Student: The target is an antibiotic biosynthesis monooxygenase from Bacteroidota: MIVRLVKLRFRESEIPSFLNNFEKVKSDIRAFKGCLYLELLKDAEDPSIFFTHSHWESDEALQGYRNSDLFKGIWANTKPKFSGKPEAWSTNSLDKQV

The starting binder is an antibody Fv: VH: QVQLQESGPGLVKPSETLSLTCTVSGFSVSSHDSHWVRQAPGKGLEWLGVIDKDGETEYNTPFTSRLTISVDTSKNQFSLKLSSVTAADTAVYYCARQDDLAFDHWGQGTLVTVSS VL: EIVLTQSPDFQSVTPKEKVTITCRASQSVFFFLHWYQQKPDQSPKLLIKHADDLESGIPSRFSGSGSGTDFTLTINSLEAEDAATYYCQQAINLPATFGQGTKLEIK

Predicted structure:
Amino acid sequence: MIVRLVKLRFRESEIPSFLNNFEKVKSDIRAFKGCLYLELLKDAEDPSIFFTHSHWESDEALQGYRNSDLFKGIWANTKPKFSGKPEAWSTNSLDKQV
Amino acid sequence: QVQLQESGPGLVKPSETLSLTCTVSGFSVSSHDSHWVRQAPGKGLEWLGVIDKDGETEYNTPFTSRLTISVDTSKNQFSLKLSSVTAADTAVYYCARQDDLAFDHWGQGTLVTVSS
Amino acid sequence: EIVLTQSPDFQSVTPKEKVTITCRASQSVFFFLHWYQQKPDQSPKLLIKHADDLESGIPSRFSGSGSGTDFTLTINSLEAEDAATYYCQQAINLPATFGQGTKLEIK
């Protein structure tokens, strides 16, 4: 299982558009083959910073999503709204407490 | 104000090369993807190809051997060349800007007639 | 290639009536479907992007709905100036494609 974190920084004027478009597409992402979890996070202090937090069955599943028409459309719509380069991490859960 | 304007010869002989230029203002060609679309008389819209903001191109399958799209950032222009034209290439040619996968601004269009 | 099929091809309509035009995609385009209006001898004009986002300056009688493969453009109270050809379009999967068009005329 891959835990994927993507940090996004937006121009402030574009944040409402980003949130609206995420509402339209979030179910399609969550239903994508091999997606186990999807959450949108907002930084507690910097209103321009967001994270997507997702879980994928495998790296193959994640790369399947990242090469899909769905991802291409989301990225084409989202990338122009950035004020800084996105950052991403693919991690493995090492220790989980409840 | 965002504007696009097509220019070029309105008459082209069969087997020759159709050459058009789109001049843009109110934005930079390097900030958006730039498209060519055509419409034969009385027909629907046909996408020809794109040059993206990084200068990479993609062409509609029927045109891959005949079509070249290029950009001149210093003149804020992008161009279309279609080689080996026939009467079937007679159409109104539009340039268009992409924003968010939609074509939000279009040129006025220019009629190109392929005739002897 | 994603084929977009519009219905109807042609419709003759009375002013003030509600008009609906449908667009069906051969595979999912999610919400990335756009609508254009083209009047005679004019270039296409973007009406609605992303299924339901009305472009600035477009009258509120126009609306869009749908996702996936099935989309609808609605004109709630038709005006005489709405006589035009309407196209749906996608560019999520190149080649970009348009529907065949729906021509609206005033009775």

Where do they meet?

Tutor: On a helical surface of the target, where nonpolar Val25, Leu70 and Ile74 lie among charged Lys24, Asp28, Asp69 and Lys81. Binder residues carry VH or VL here, all others are the target's, and numbering is sequential along each chain. Every structure and binding effect we discuss is predicted, not measured.

Student: In CDR-L1, VL Phe30 rests against Asp28 and Leu70. Does changing VL phenylalanine 30 to isoleucine make the binder less effective?

Tutor: Yes, it is predicted to bind less effectively. No reliable pose emerges, but a shorter, branched side chain may cover that patch poorly. The start remains the incumbent, our best so far.

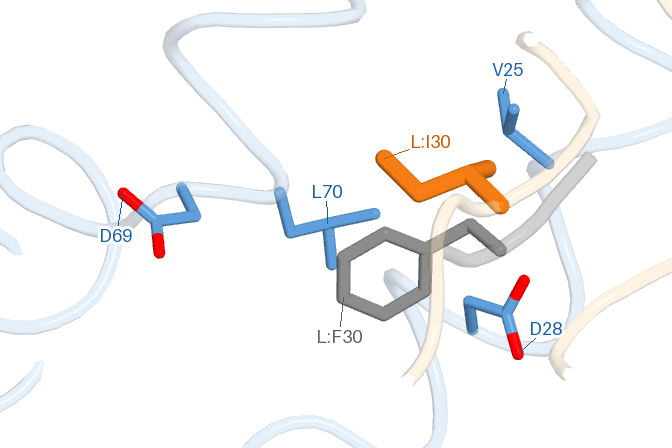
VL phenylalanine 30 to isoleucine, with the old side chain gray, the new one orange, and target residues including Asp28 and Leu70 blue. In every panel, a dashed line is a polar contact in that particular model; the text goes by what most predictions agree on, which may be fewer bonds.

Student: Gain, loss or no change from VL phenylalanine 30 to alanine, on the same patch?

Tutor: A predicted loss. The new contacts are uncertain, though a methyl group probably cannot reach across the surface the ring covers.

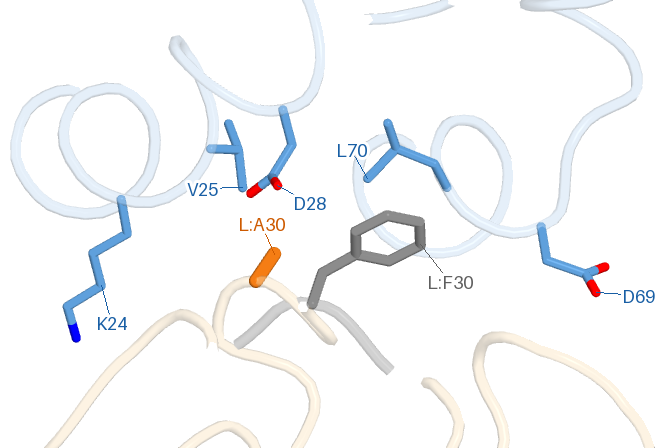
VL phenylalanine 30 to alanine, near target Val25, Asp28 and Leu70.

Student: In CDR-H3, VH Leu101 touches Gly73 and Ala76. If we combine VH leucine 101 to alanine with VL phenylalanine 30 to arginine, does the binder hold on differently?

Tutor: Yes, it is expected to lose much of its hold. There is no dependable pose, and this design cannot divide the blame between its substitutions.

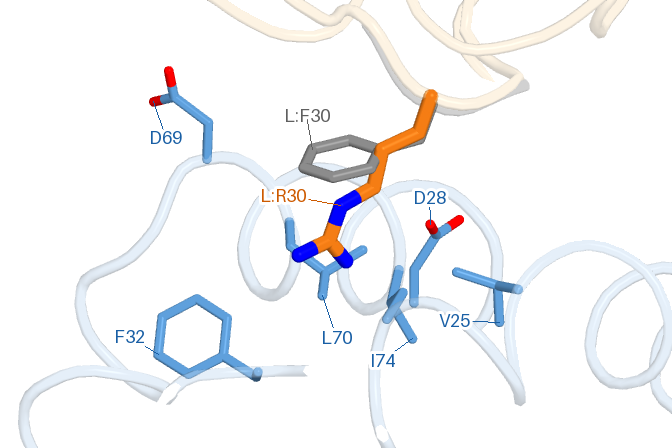
VL phenylalanine 30 to arginine, laid onto the incumbent's pose near target Asp28, Leu70 and Ile74.

Student: Up, down or flat: how does VL phenylalanine 30 to valine, beside Asp28 and Leu70, affect binding?

Tutor: Down, by prediction, with the pose unresolved. As with isoleucine, being hydrophobic seems insufficient here.

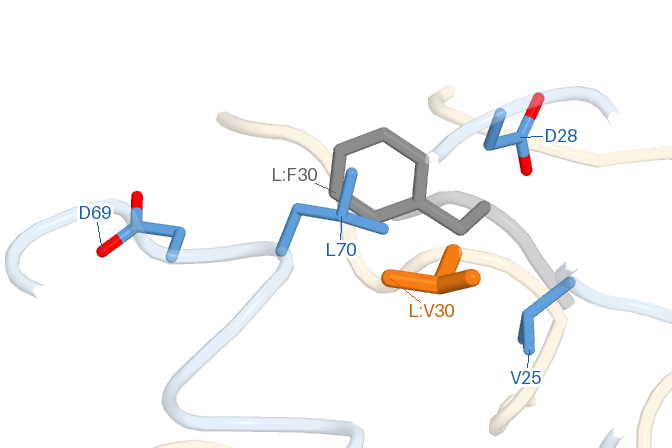
VL phenylalanine 30 to valine, near target Asp28 and Leu70.

Student: VL Phe32, also in CDR-L1, lies against Gly73 and Ile74. Is VL phenylalanine 32 to serine an improvement?

Tutor: No, a large predicted regression, without a trustworthy pose. Glycine leaves a helix's backbone exposed for a ring to lie on, and small, polar serine probably leaves that surface bare.

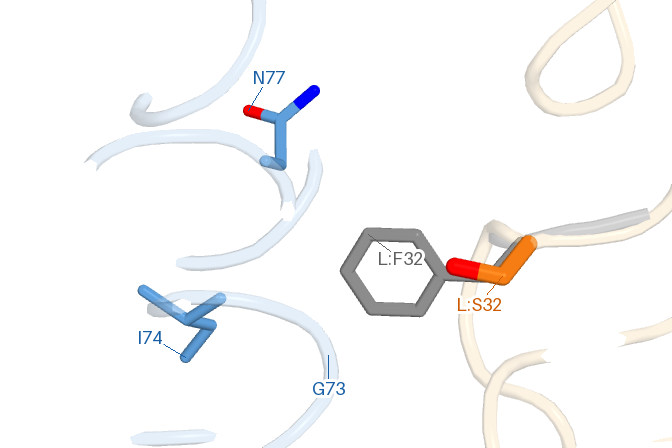
VL phenylalanine 32 to serine, laid onto the incumbent's pose near target Gly73, Ile74 and Asn77.

Student: In CDR-L3, VL Ile92 contacts Asp69 and Gly73. Tell me whether VL isoleucine 92 to glutamine binds better or worse than the incumbent.

Tutor: Neither; predicted binding is about equal, so the incumbent stays. Glutamine touches Asp69 and hydrogen-bonds to its backbone, while VL Asn93 loses its hydrogen bond and packing there. VH Asp100 gains hydrogen bonds to Ser17, Asn21 and Asn77. These changes may cancel out.

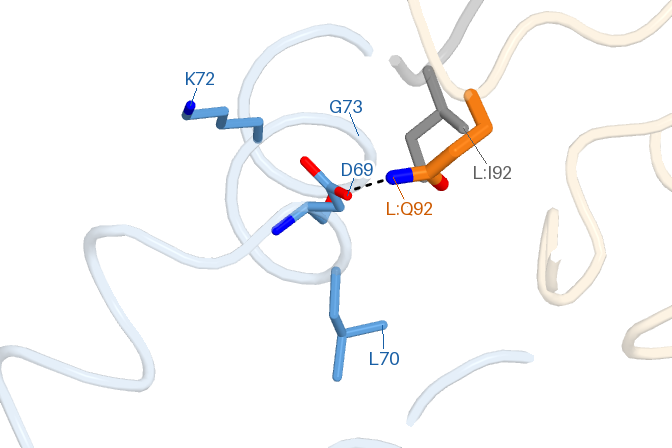
VL isoleucine 92 to glutamine, near target Asp69 and Gly73.

Student: Does VL phenylalanine 30 to arginine alone, replacing the ring against Asp28 and Leu70, make the binder less effective?

Tutor: Yes, far less in the prediction, even with VH Leu101 intact. Its placement is uncertain, but any attraction to Asp28 apparently cannot repay losing the ring and bringing a charge near Leu70.

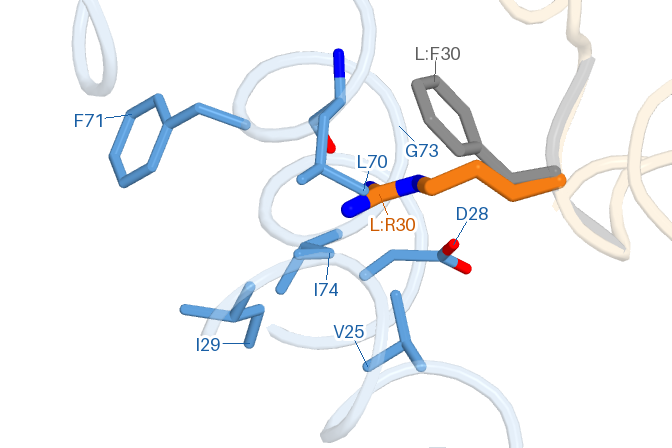
VL phenylalanine 30 to arginine, laid onto the incumbent's pose near target Val25, Asp28 and Leu70.

Student: Gain, loss or no change from VL phenylalanine 32 to aspartate with VL isoleucine 92 to phenylalanine? Both old residues touch Gly73, the first also Ile74 and the second Asp69.

Tutor: A large computed loss, with no clear pose. Putting a charge against nonpolar surface is a plausible cause, but neither substitution is isolated.

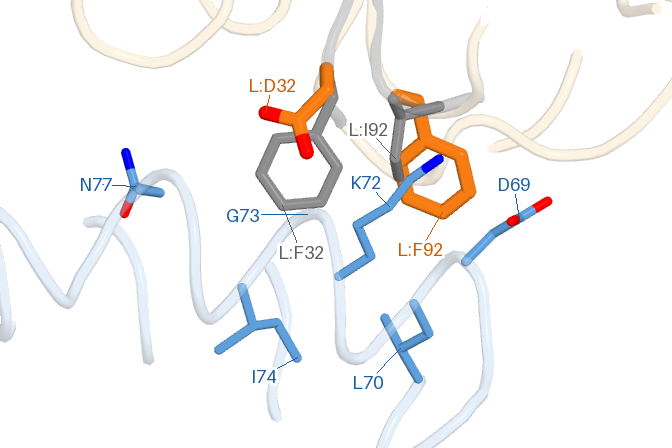
VL phenylalanine 32 to aspartate and VL isoleucine 92 to phenylalanine, laid onto the incumbent's pose near target Asp69, Gly73 and Ile74.

Student: Take VL phenylalanine 30 to serine, at Asp28 and Leu70, with VL isoleucine 92 to tyrosine, at Asp69 and Gly73. Does this design hold on differently?

Tutor: Yes, its modelled hold weakens. The contacts cannot be read reliably. Losing the VL Phe30 ring would fit the earlier designs, though the tyrosine may matter too.

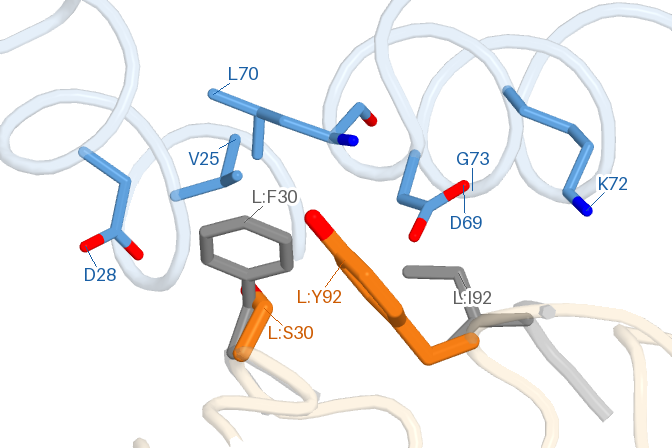
VL phenylalanine 30 to serine and VL isoleucine 92 to tyrosine, laid onto the incumbent's pose near target Asp28, Asp69, Leu70 and Gly73.

Student: Up, down or flat for VL phenylalanine 30 to tyrosine, again at Asp28 and Leu70?

Tutor: Predicted binding goes up, and this design becomes the incumbent. Tyrosine keeps both contacts. Its hydroxyl may suit the patch's polar edge, but it shows no hydrogen bond, so the contacts leave the gain unexplained.

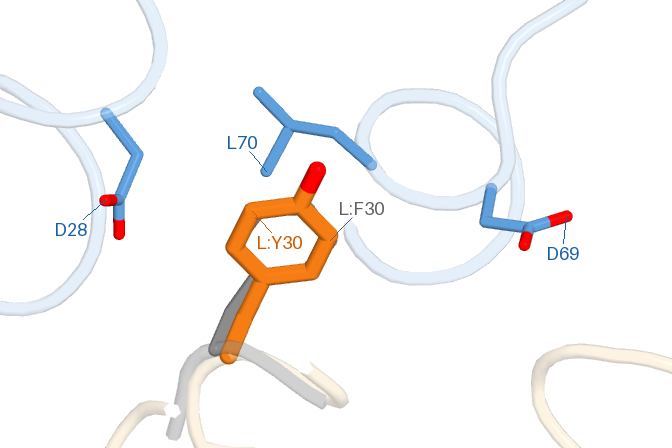
VL phenylalanine 30 to tyrosine, near target Asp28, Asp69 and Leu70.

Student: VL Tyr30 now covers Asp28 and Leu70. Is VL tyrosine 30 to asparagine an improvement?

Tutor: No, a large regression in computed binding, and the pose is in doubt. A polar group without the ring seems a poor replacement.

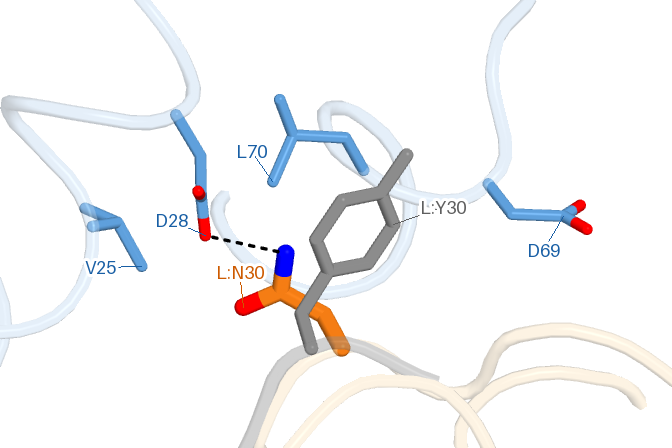
VL tyrosine 30 to asparagine, near target Asp28 and Leu70.

Student: In CDR-L2, VL Asp52 forms a salt bridge with Lys24. Does VL aspartate 52 to glutamine leave binding better or worse?

Tutor: Neither; the predictions look about equal, and the aspartate stays. Glutamine touches Lys24 without the bridge, and VH Asp100 loses a hydrogen bond it makes to Asn77 in the incumbent. VL Asp53 also pairs with Lys24, which may cushion the change.

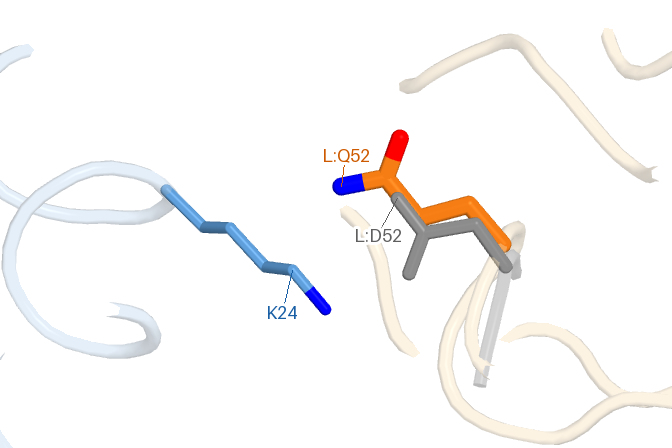
VL aspartate 52 to glutamine, near target Lys24.

Student: In the incumbent, VL Ile92 touches Asp69 and Gly73 and has a backbone hydrogen bond with Lys72. Does VL isoleucine 92 to leucine make the binder less effective?

Tutor: No, it is predicted to be far more effective, and becomes the incumbent. Leucine itself touches only Asp69. Elsewhere, VH Asp100 trades its Asn77 hydrogen bond for the Lys81 salt bridge also seen in the start, VH Leu101 shifts from Gly73 to Asn77, VL Asp53 gains a hydrogen bond to Asn20, and VL Asn93 eases off Asp69. Moving the side chain's branch away from the backbone may let the whole interface settle differently.

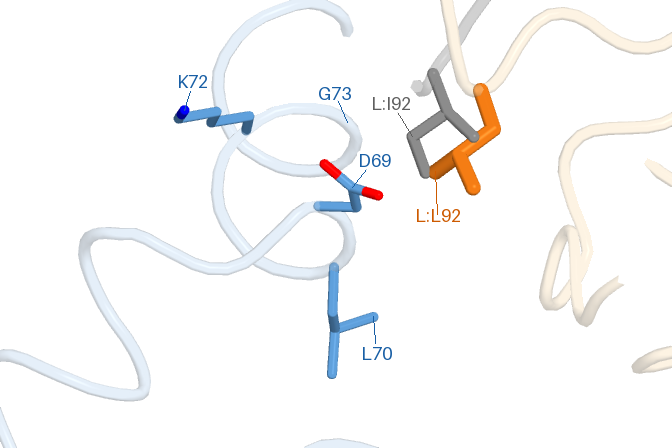
VL isoleucine 92 to leucine, near target Asp69, Lys72 and Gly73.

Student: VH Leu101 now meets Ala76 and Asn77, and VL Leu92 meets Asp69. Gain, loss or no change from VH leucine 101 to glutamine with VL leucine 92 to lysine?

Tutor: A large predicted loss, with no credible pose. Both substitutions put polar groups at packing positions, and either could be responsible.

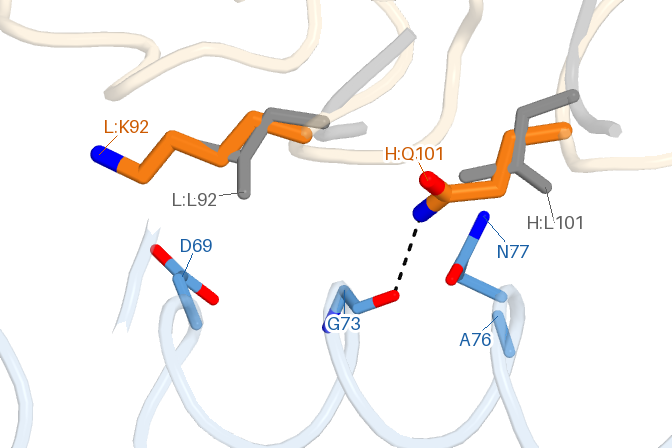
VH leucine 101 to glutamine and VL leucine 92 to lysine, near target Asp69, Ala76 and Asn77.

Student: VL Phe31 in CDR-L1 lies against Asn21, Lys24 and Val25, while VL Asn93 in CDR-L3 only grazes Asp69. With VL phenylalanine 31 to lysine and VL asparagine 93 to lysine, does the binder hold on differently?

Tutor: Yes, it is expected to hold on better, and both substitutions are kept. VL Lys93 sits against Asp69 and forms a salt bridge with it, while VL Lys31 touches only Lys24. VL Phe32 adds contact with Val25, VH Asp100 gains hydrogen bonds to Asn21 and Asn77, and VL His50 loses a backbone hydrogen bond with Lys24. The new charge pair may help, but neither lysine can be credited alone.

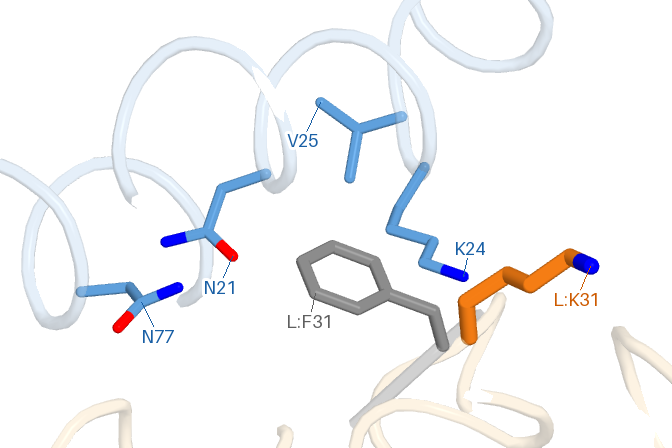
VL phenylalanine 31 to lysine, near target Asn21, Lys24 and Val25.

Student: Which design is best overall?

Tutor: That one, carrying VL Tyr30, VL Lys31, VL Leu92 and VL Lys93. It is predicted to bind far better than the start, with a confidently modelled interface: VH: QVQLQESGPGLVKPSETLSLTCTVSGFSVSSHDSHWVRQAPGKGLEWLGVIDKDGETEYNTPFTSRLTISVDTSKNQFSLKLSSVTAADTAVYYCARQDDLAFDHWGQGTLVTVSS VL: EIVLTQSPDFQSVTPKEKVTITCRASQSVYKFLHWYQQKPDQSPKLLIKHADDLESGIPSRFSGSGSGTDFTLTINSLEAEDAATYYCQQALKLPATFGQGTKLEIK

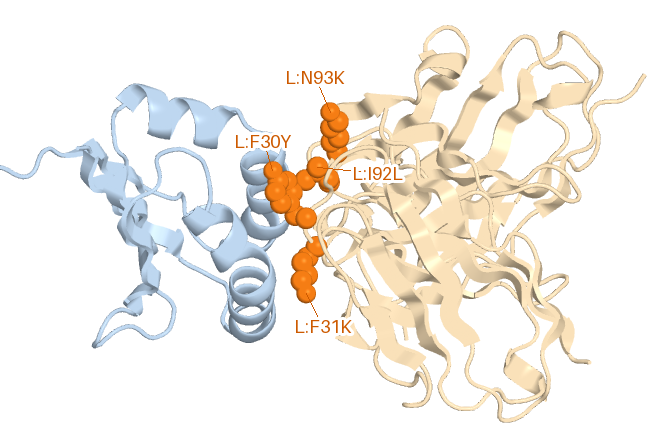
The final complex, with the target pale blue, the binder pale orange, and side chains that differ from the start as orange spheres.

Student: So what does this target want from a binder?

Tutor: The predictions favor aromatic rings at VL 30, preferably tyrosine, over Asp28 and Leu70, and at VL 32 over Gly73 and Ile74. They favor leucine at VL 92, beside Asp69. The best design also keeps VH Leu101 against Ala76 and Asn77, though that position is never changed alone.

Around this packing sit complementary charges: VH Asp100 for Lys81, VL Asp52 and VL Asp53 for Lys24, and VL Lys93, favored together with VL Lys31, for Asp69. VL 52 tolerates glutamine. The predictions argue against aliphatic, small polar or positively charged side chains at VL 30, giving up the ring at VL 32, and making both VH 101 and VL 92 polar.